A methionine offered one of the best footholds on this target, a polymer-forming cytoskeletal protein from Nitrospirota. Its flexible, oily side chain projected from a strand whose backbone was available for pairing.

Target sequence: MRHKFPFASAREVKKTERDRSAIELYIGKGAHIQGTFRVRGTARIDGYVEGAIEADGDIHLGKDAVIVASIQAENLSAQAPIRGDIVARKVVELRAPATLEGSIHTMRFFIEEGVRVTGQLTMGETEFRASHDSSPPL

Starting binder, a 94-residue minibinder: SEPPFKLIIENGEAEFTITLKEEGEEDEEIVKIIEEMMEALAKELKKKTKDGEIIPQLFKEIDEDGNVRFILKFPDSFLKEVVEFMNYLQELLQ

The two are predicted to dock like this:
């Protein structure tokens, strides 16, 4: 049996350039979706989503969205009502007419005038807690 | 460790809490600077407070571990301004 896999090393090809403009998940206006959504890259949501949204990149919630979910992202930008808990590694930006019922933990907040928030905002670094559905500790 | 900045918003009112360690002269200087900035913010918000809103109040206390804590209570109509102040402090204390 001969070795037939002399592949060129990844160093010879730069393959990560497309990430900045790529949308890996798009949920359009009028969609009503329930579940856990795991995205490698950017998600854009303009519909109704219930459950959990977990991206290792950015999440953009348009003004037509309605979110009843936990959210985990690098950055979050939202113009929509959100009920749930948000953890973003860098920035959460809420623009009118967004509303939030729940909590946010991130390094930096951006909250436009007219945005309504009820709950808790915490600011901190390095203690990113990924969405973790583990059993409660004993 | 717990986050040094915390903001709770309920029923049209908000409470911003900063917890600072004060160990030595450098920390004492930082705490004095933050206190002056918090006092200036509270004064500015008081001028803009409307009838029917709570009047912004700043409290200073020492917690169980000897940390200095500042607590600013304010109407949630000032949420944007206080969040911008939080971002600025985060950068200063970086």
């Amino acid at each position: 049996m001969r070795h037939k896999f002399p592949f060129a090393s990844a160093r010879e090809v730069k393959k990560t350039e497309r990430d900045r403009s790529a949308i890996e998940l798009y949920i359009g206006k009028g969609a009503h979706i329930q579940g856990t959504f795991r995205v490698r890259g950017t998600a854009r949501i303009d519909g109704y989503v219930e459950g959990a949204i977990e991206a290792d990149g950015d999440i953009h919630l348009g003004k037509d969205a309605v979110i009843v979910a936990s959210i985990q992202a690098e950055n979050l930008s939202a113009q929509a009502p959100i009920r749930g808990d948000i953890v973003a590694r860098k920035v959460v930006e809420l623009r009118a007419p967004a509303t939030l019922e729940g909590s946010i933990h991130t390094m930096r907040f951006f909250i436009e005038e007219g945005v309504r928030v009820t709950g808790q905002l915490t600011m901190g670094e390095t203690e990113f807690r990924a969405s973790h559905d583990s059993s409660p500790p004993l | 460790s717990e986050p040094p900045f915390k903001l709770i918003i309920e029923n049209g009112e908000a409470e911003f809490t900063i917890t600072l360690k004060e160990e030595g002269e450098e920390d004492e200087e930082i705490v004095k600077i933050i206190e002056e900035m918090m006092e200036a913010l509270a004064k500015e918000l008081k001028k803009k407070t409307k009838d029917g809103e709570i009047i912004p109040q700043l409290f200073k206390e020492i917690d169980e571990d000897g940390n200095v804590r500042f607590i600013l209570k304010f109407p949630d109509s000032f949420l944007k301004e206080v969040v911008e102040f939080m971002n600025y402090l985060q950068e200063l204390l970086q």

The binder's first strand paired with the target's G119, L121 and that methionine, M123. Its second helix lay across the target's M107, R108, F109, I111 and V117, and also reached M123. Every structure and binding effect here was computed, and however believable, none was measured. Each variant was compared with the parent, the best design up to that point.

## Variant 1

F5→L/M86→A was predicted to leave binding about the same. Both smaller side chains still rested against the target's M123, and position 5 kept its backbone hydrogen bond there. Although the binder's V83 lost contact with the target's I111, the methionine seemed to accept smaller nonpolar partners.

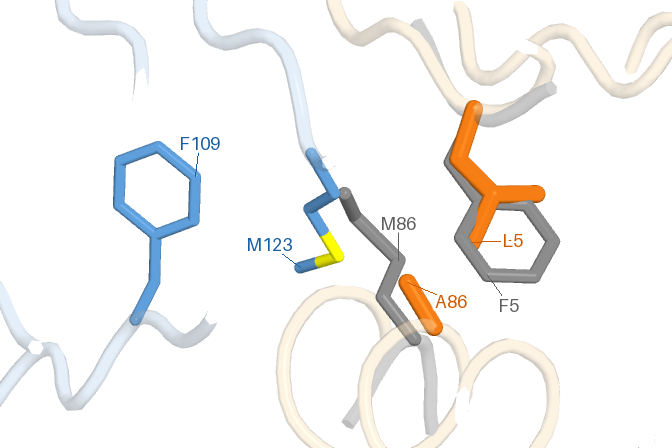
F5→L/M86→A beside the target's F109 and M123, with old side chains gray, new ones orange and target residues blue. In every panel, a dashed line is a polar contact in that particular model; the discussion ignores those that don't recur across predictions.

## Variant 2

For K80→E/Q90→N, the predicted effect was strongly negative. In the parent's second helix, K80 had grazed the target's I111 and E113, while Q90 lay against its M107 and M123. The variant could not be placed reliably. Glutamate may have repelled the target's E113, or asparagine may have been too short.

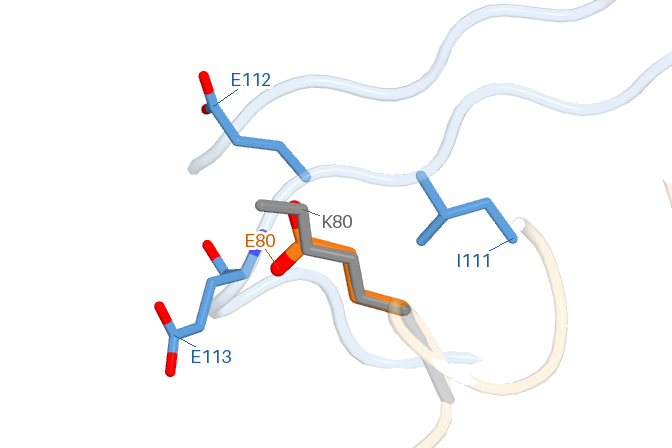
K80→E, laid onto the parent's pose, with the target's I111, E112 and E113.

## Variant 3

P3→I/L7→Y/E91→S was predicted to weaken binding greatly. Serine gave up the salt bridge to the target's R108, and position 3 slipped off the target's T122. The bulky tyrosine reached beyond the target's L121 to M123, possibly crowding the binder's second helix, which lost its hold on that methionine as the binder shifted.

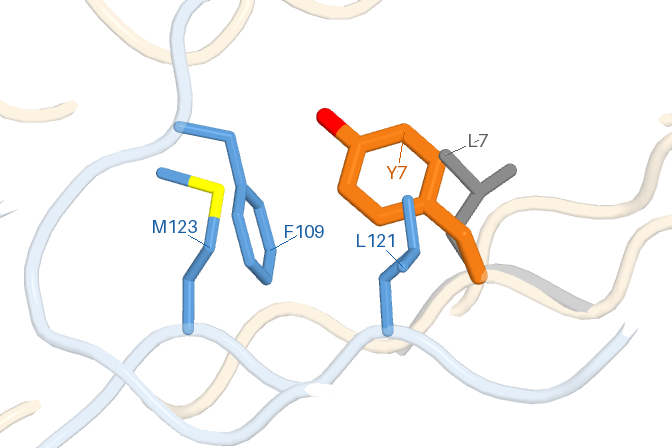
L7→Y with the target's F109, L121 and M123.

## Variant 4

The predicted effect of S1→A/L7→A/D76→Y was neutral. Alanine at 7 remained paired and packed with the target's L121. The new loop tyrosine lay against the target's R116 and V117 and hydrogen-bonded to the backbone nearby. Losses may have offset this: position 1 released the target's E127, and the binder's V83 left I111.

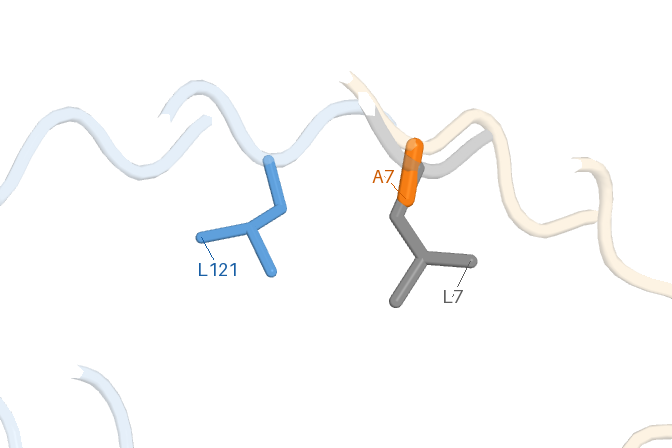
L7→A next to the target's L121.

## Variant 5

A large weakening of binding was predicted for S1→L/K6→Y/I9→T. Position 1 lost its hydrogen bond, while tyrosine kept lysine's contacts with the target's Q120 and T122. Threonine at 9 added backbone-directed hydrogen bonds but gave up isoleucine's packing against the target's V117 and L121. Polar bonds were probably poor compensation for covering that oily patch.

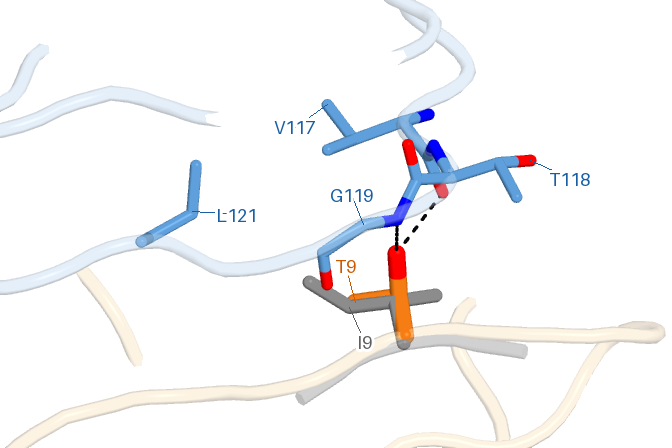
I9→T among the target's V117, T118, G119 and L121.

## Variant 6

L7→A/E84→D/E91→D was predicted to strengthen binding, and it became the parent. Alanine kept the backbone bond to the target's L121 but dropped the side-chain packing. D91 preserved the salt bridge to the target's R108, and position 84 stayed off the interface. The binder's Q90 gained a hydrogen bond to the target's M107 backbone. Shorter side chains may have let the helix settle, though none could be credited alone.

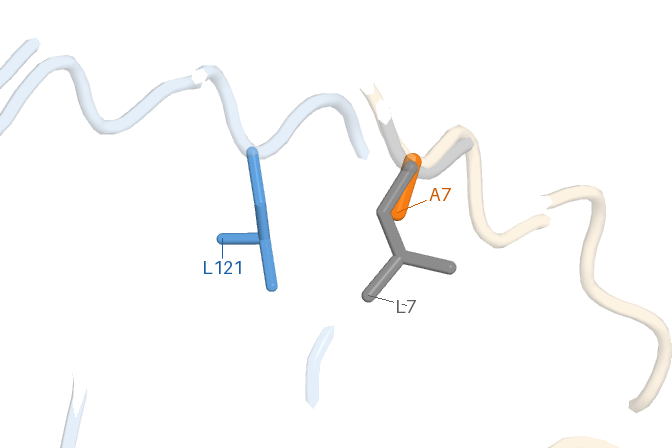
L7→A and the target's L121.

## Variant 7

With F5→Y/V83→I, the predicted effect was negative. Position 5 still met the target's M123, and position 83 its F109 and I111, so the contacts offered no explanation. An added hydroxyl or extra bulk may have fitted poorly among these nonpolar groups.

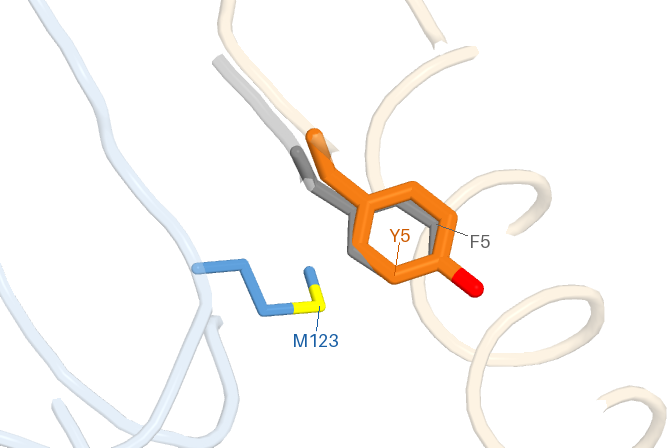
F5→Y beside the target's M123.

## Variant 8

Binding was predicted to weaken sharply with F5→Y/A7→K/L79→F. No dependable bound arrangement emerged. Lysine brought charge to the strand position facing the target's L121, tyrosine added polarity by its M123, and phenylalanine enlarged a helix residue that had nestled against its I111 and V117. Any of these could have disrupted the fit.

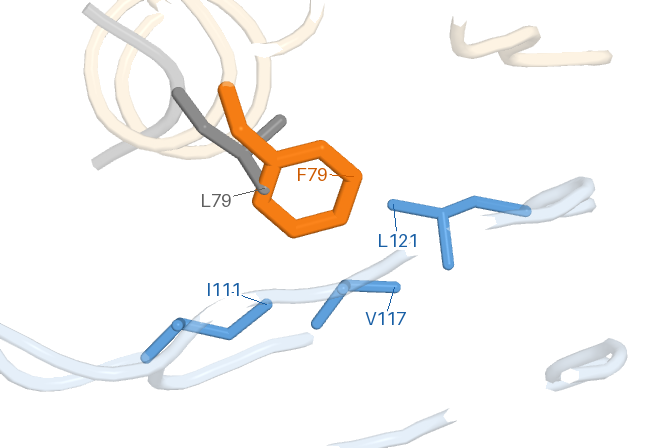
L79→F with the target's I111, V117 and L121.

## Variant 9

A40→D/L41→M had a positive predicted effect and was carried forward as the parent. Neither position, both in the first helix, had made steady target contact before. Now M41 packed against F5 and F7 in the target's N-terminal tail, while D40 brushed its K4. The binder's I33 and M37 joined in against the target's H3, with M37 also reaching the target's F5. Flexible methionine suits aromatic rings, and this added surface plausibly explained the gain.

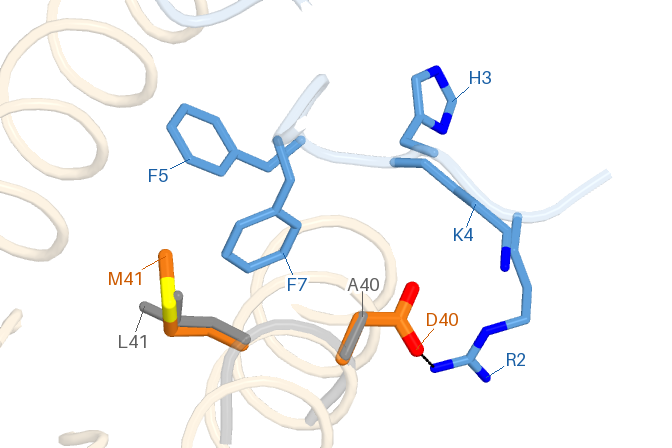
L41→M/A40→D, with the old binder laid onto the new pose, by the target's R2, H3, K4, F5 and F7.

## Variant 10

P3→W/K80→Y made little difference to predicted binding. Tryptophan found no steady partner, losing proline's faint touch on the target's M123. Tyrosine leaned on the target's E113, which lysine had only skimmed, and the binder's A7 and L79 met the target's L121. The extra contacts brought no evident benefit.

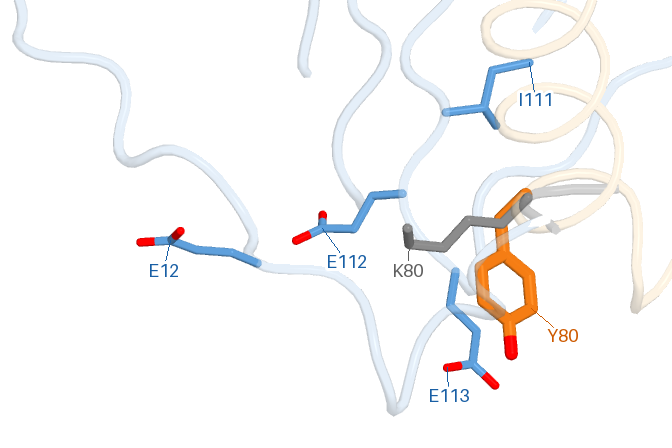
K80→Y near the target's E12, I111, E112 and E113.

## Variant 11

For F5→L/D40→R/F85→L, the predicted effect was again neutral. Leucine at 5 held the target's M123 as before. Positions 40 and 85 let go of the target's K4 and F5, respectively, and the binder's I33 and M37 also released the tail. That part of the grip appeared dispensable.

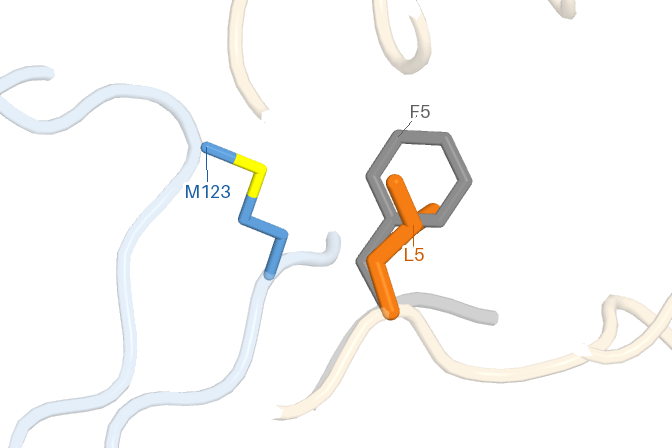
F5→L against the target's M123.

## Variant 12

P3→S/F16→L/V83→T was predicted neither to strengthen nor to weaken binding. Threonine, shaped much like valine, maintained the packing on the target's F109 and I111, while position 16 remained outside the interface. Serine gained a hydrogen bond to the target's M123 backbone as the binder's Q90 lost its bond to M107, perhaps an even trade.

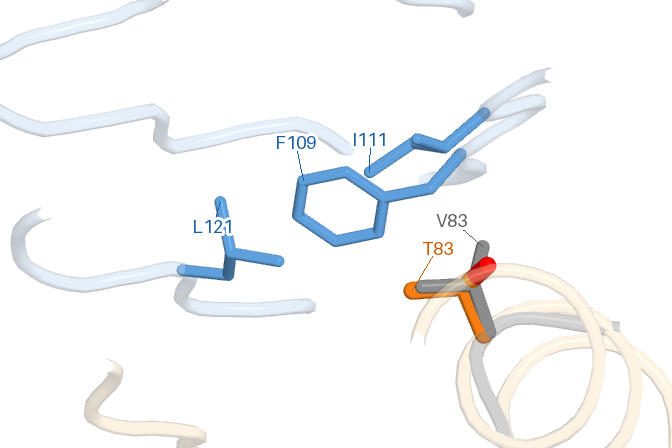
V83→T with the target's F109, I111 and L121.

## Variant 13

The predicted effect of F5→H/E81→S/D91→R was heavily negative. The binder adopted a different pose, with none of the three positions in steady contact. Polar histidine lost both packing and pairing with the target's M123, and position 81 lost a glancing contact with the target's F5. Arginine put a positive charge where aspartate had bridged to the target's R108, a likely source of repulsion.

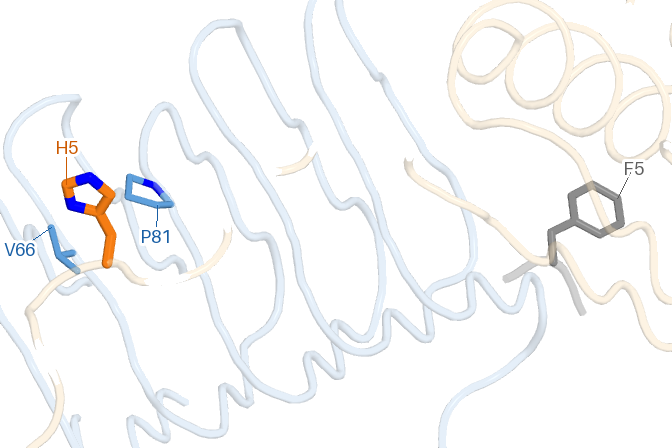
F5→H, with the old binder laid onto the new pose, and the target's V66 and P81.

## Variant 14

P4→F/D40→E/Q90→M left predicted binding essentially unchanged. Phenylalanine gained packing on the target's T122 and E127. Methionine gave up glutamine's hydrogen bond but stayed on the target's M123 and reached R108, suggesting that length mattered more than polarity at 90. The binder shifted, loosening its first helix from the tail and bringing its E2 near the target's like-charged E125.

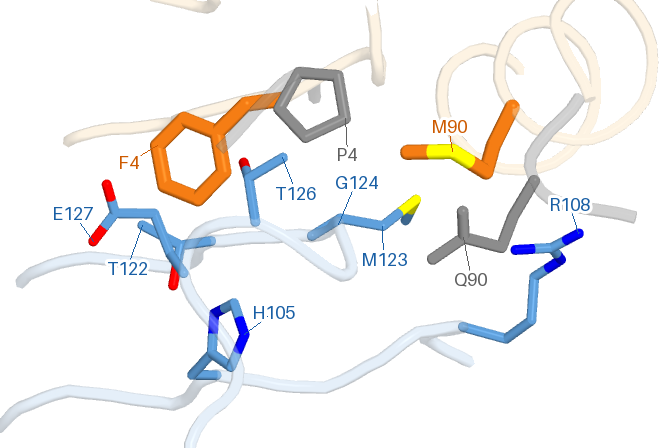
Q90→M/P4→F with the target's H105, R108, T122, M123, G124, T126 and E127.

## Variant 15

N87→W/Y88→T/D91→W was predicted to weaken binding severely. Tryptophan at 87 leaned on the target's R108 but lost asparagine's hydrogen bond to the F109 backbone. Threonine abandoned the target's F5 and P6, and tryptophan at 91 could form no salt bridge. The binder shifted and shed further tail contacts. Large rings apparently could not replace the well-placed polar groups.

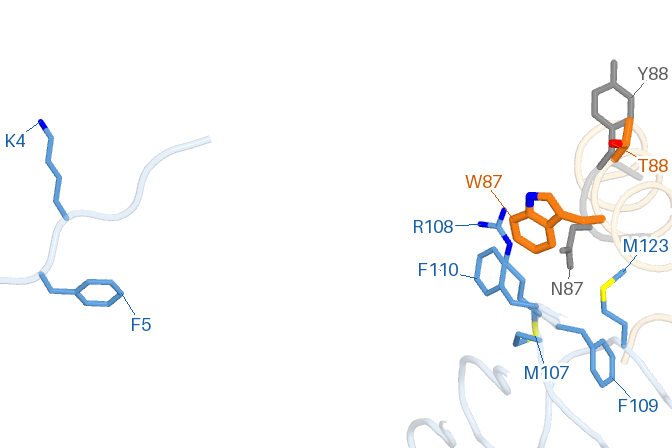
N87→W/Y88→T with the target's K4, F5, M107, R108, F109, F110 and M123.

## Variant 16

No real change in binding was predicted for D40→Q/M86→V. Valine still packed on the target's M123, while glutamine lost the light touch on its K4. As the binder shifted, its A7 replaced I9 against the target's L121, and its K80 settled on I111 and E112, but contact with the target's H3 vanished. Position 40 again seemed tolerant.

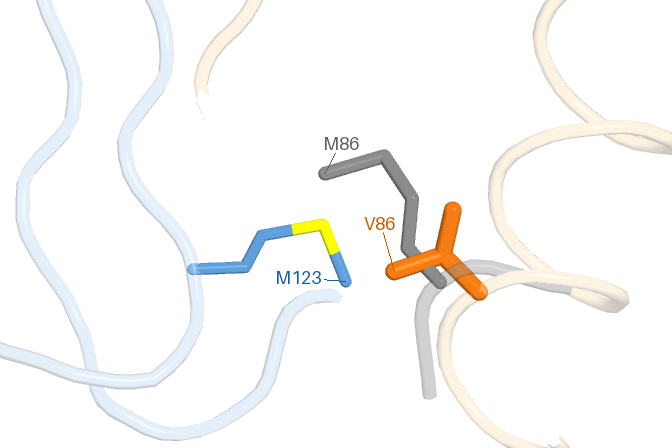
M86→V beside the target's M123.

## Variant 17

P4→D/I33→V/M86→F had a negative predicted effect. Aspartate, like proline, only skimmed the target's M123, and valine lost the target's H3. The binder shifted much as in variant 16, but phenylalanine at 86 scarcely reached M123. Since methionine, alanine and valine had all packed there, the rigid ring may have been awkward to accommodate.

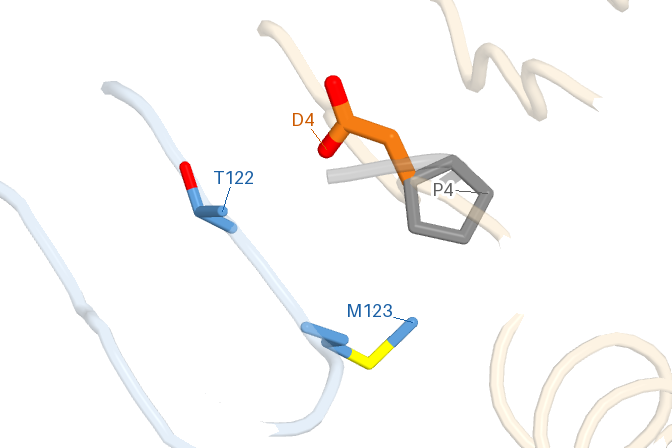
P4→D near the target's T122 and M123.

## What the target wanted

Variant 9 was the best overall, carrying L7→A/A40→D/L41→M/E84→D/E91→D. It was predicted to bind far more strongly than the starting design, with a confidently modelled interface.

Final binder: SEPPFKAIIENGEAEFTITLKEEGEEDEEIVKIIEEMMEDMAKELKKKTKDGEIIPQLFKEIDEDGNVRFILKFPDSFLKEVVDFMNYLQDLLQ

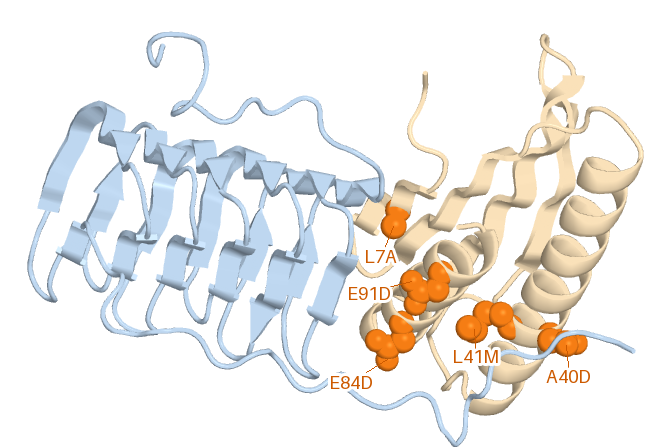
The final complex, with the target pale blue, the binder pale orange and side chains that differ from the start as orange spheres.

The predictions favored a binder strand paired with the target's G119, L121 and M123, with phenylalanine or leucine at binder position 5, a small alanine at 7 and isoleucine at 9. On the second helix, they favored leucine at 79, valine or threonine at 83, and methionine or a smaller nonpolar residue at 86, together covering the target's F109, I111, V117 and M123. Binder N87, a long side chain at 90 and an acid at 91 suited the target's M107 to F109 stretch. Methionine at 41, helped by Y88, engaged the target's aromatic tail, while position 40 accepted either charge.

Because substitutions came in groups, the cautions were inferences. The predictions argued against polar residues at binder positions 5 and 9, tyrosine or lysine at 7, and bulkier or more rigid side chains at 79, 83, 86 and 87. Acid at 80 and shortening at 90 were also suspect, and every variant that removed the acid facing the target's R108 was predicted to bind much more weakly.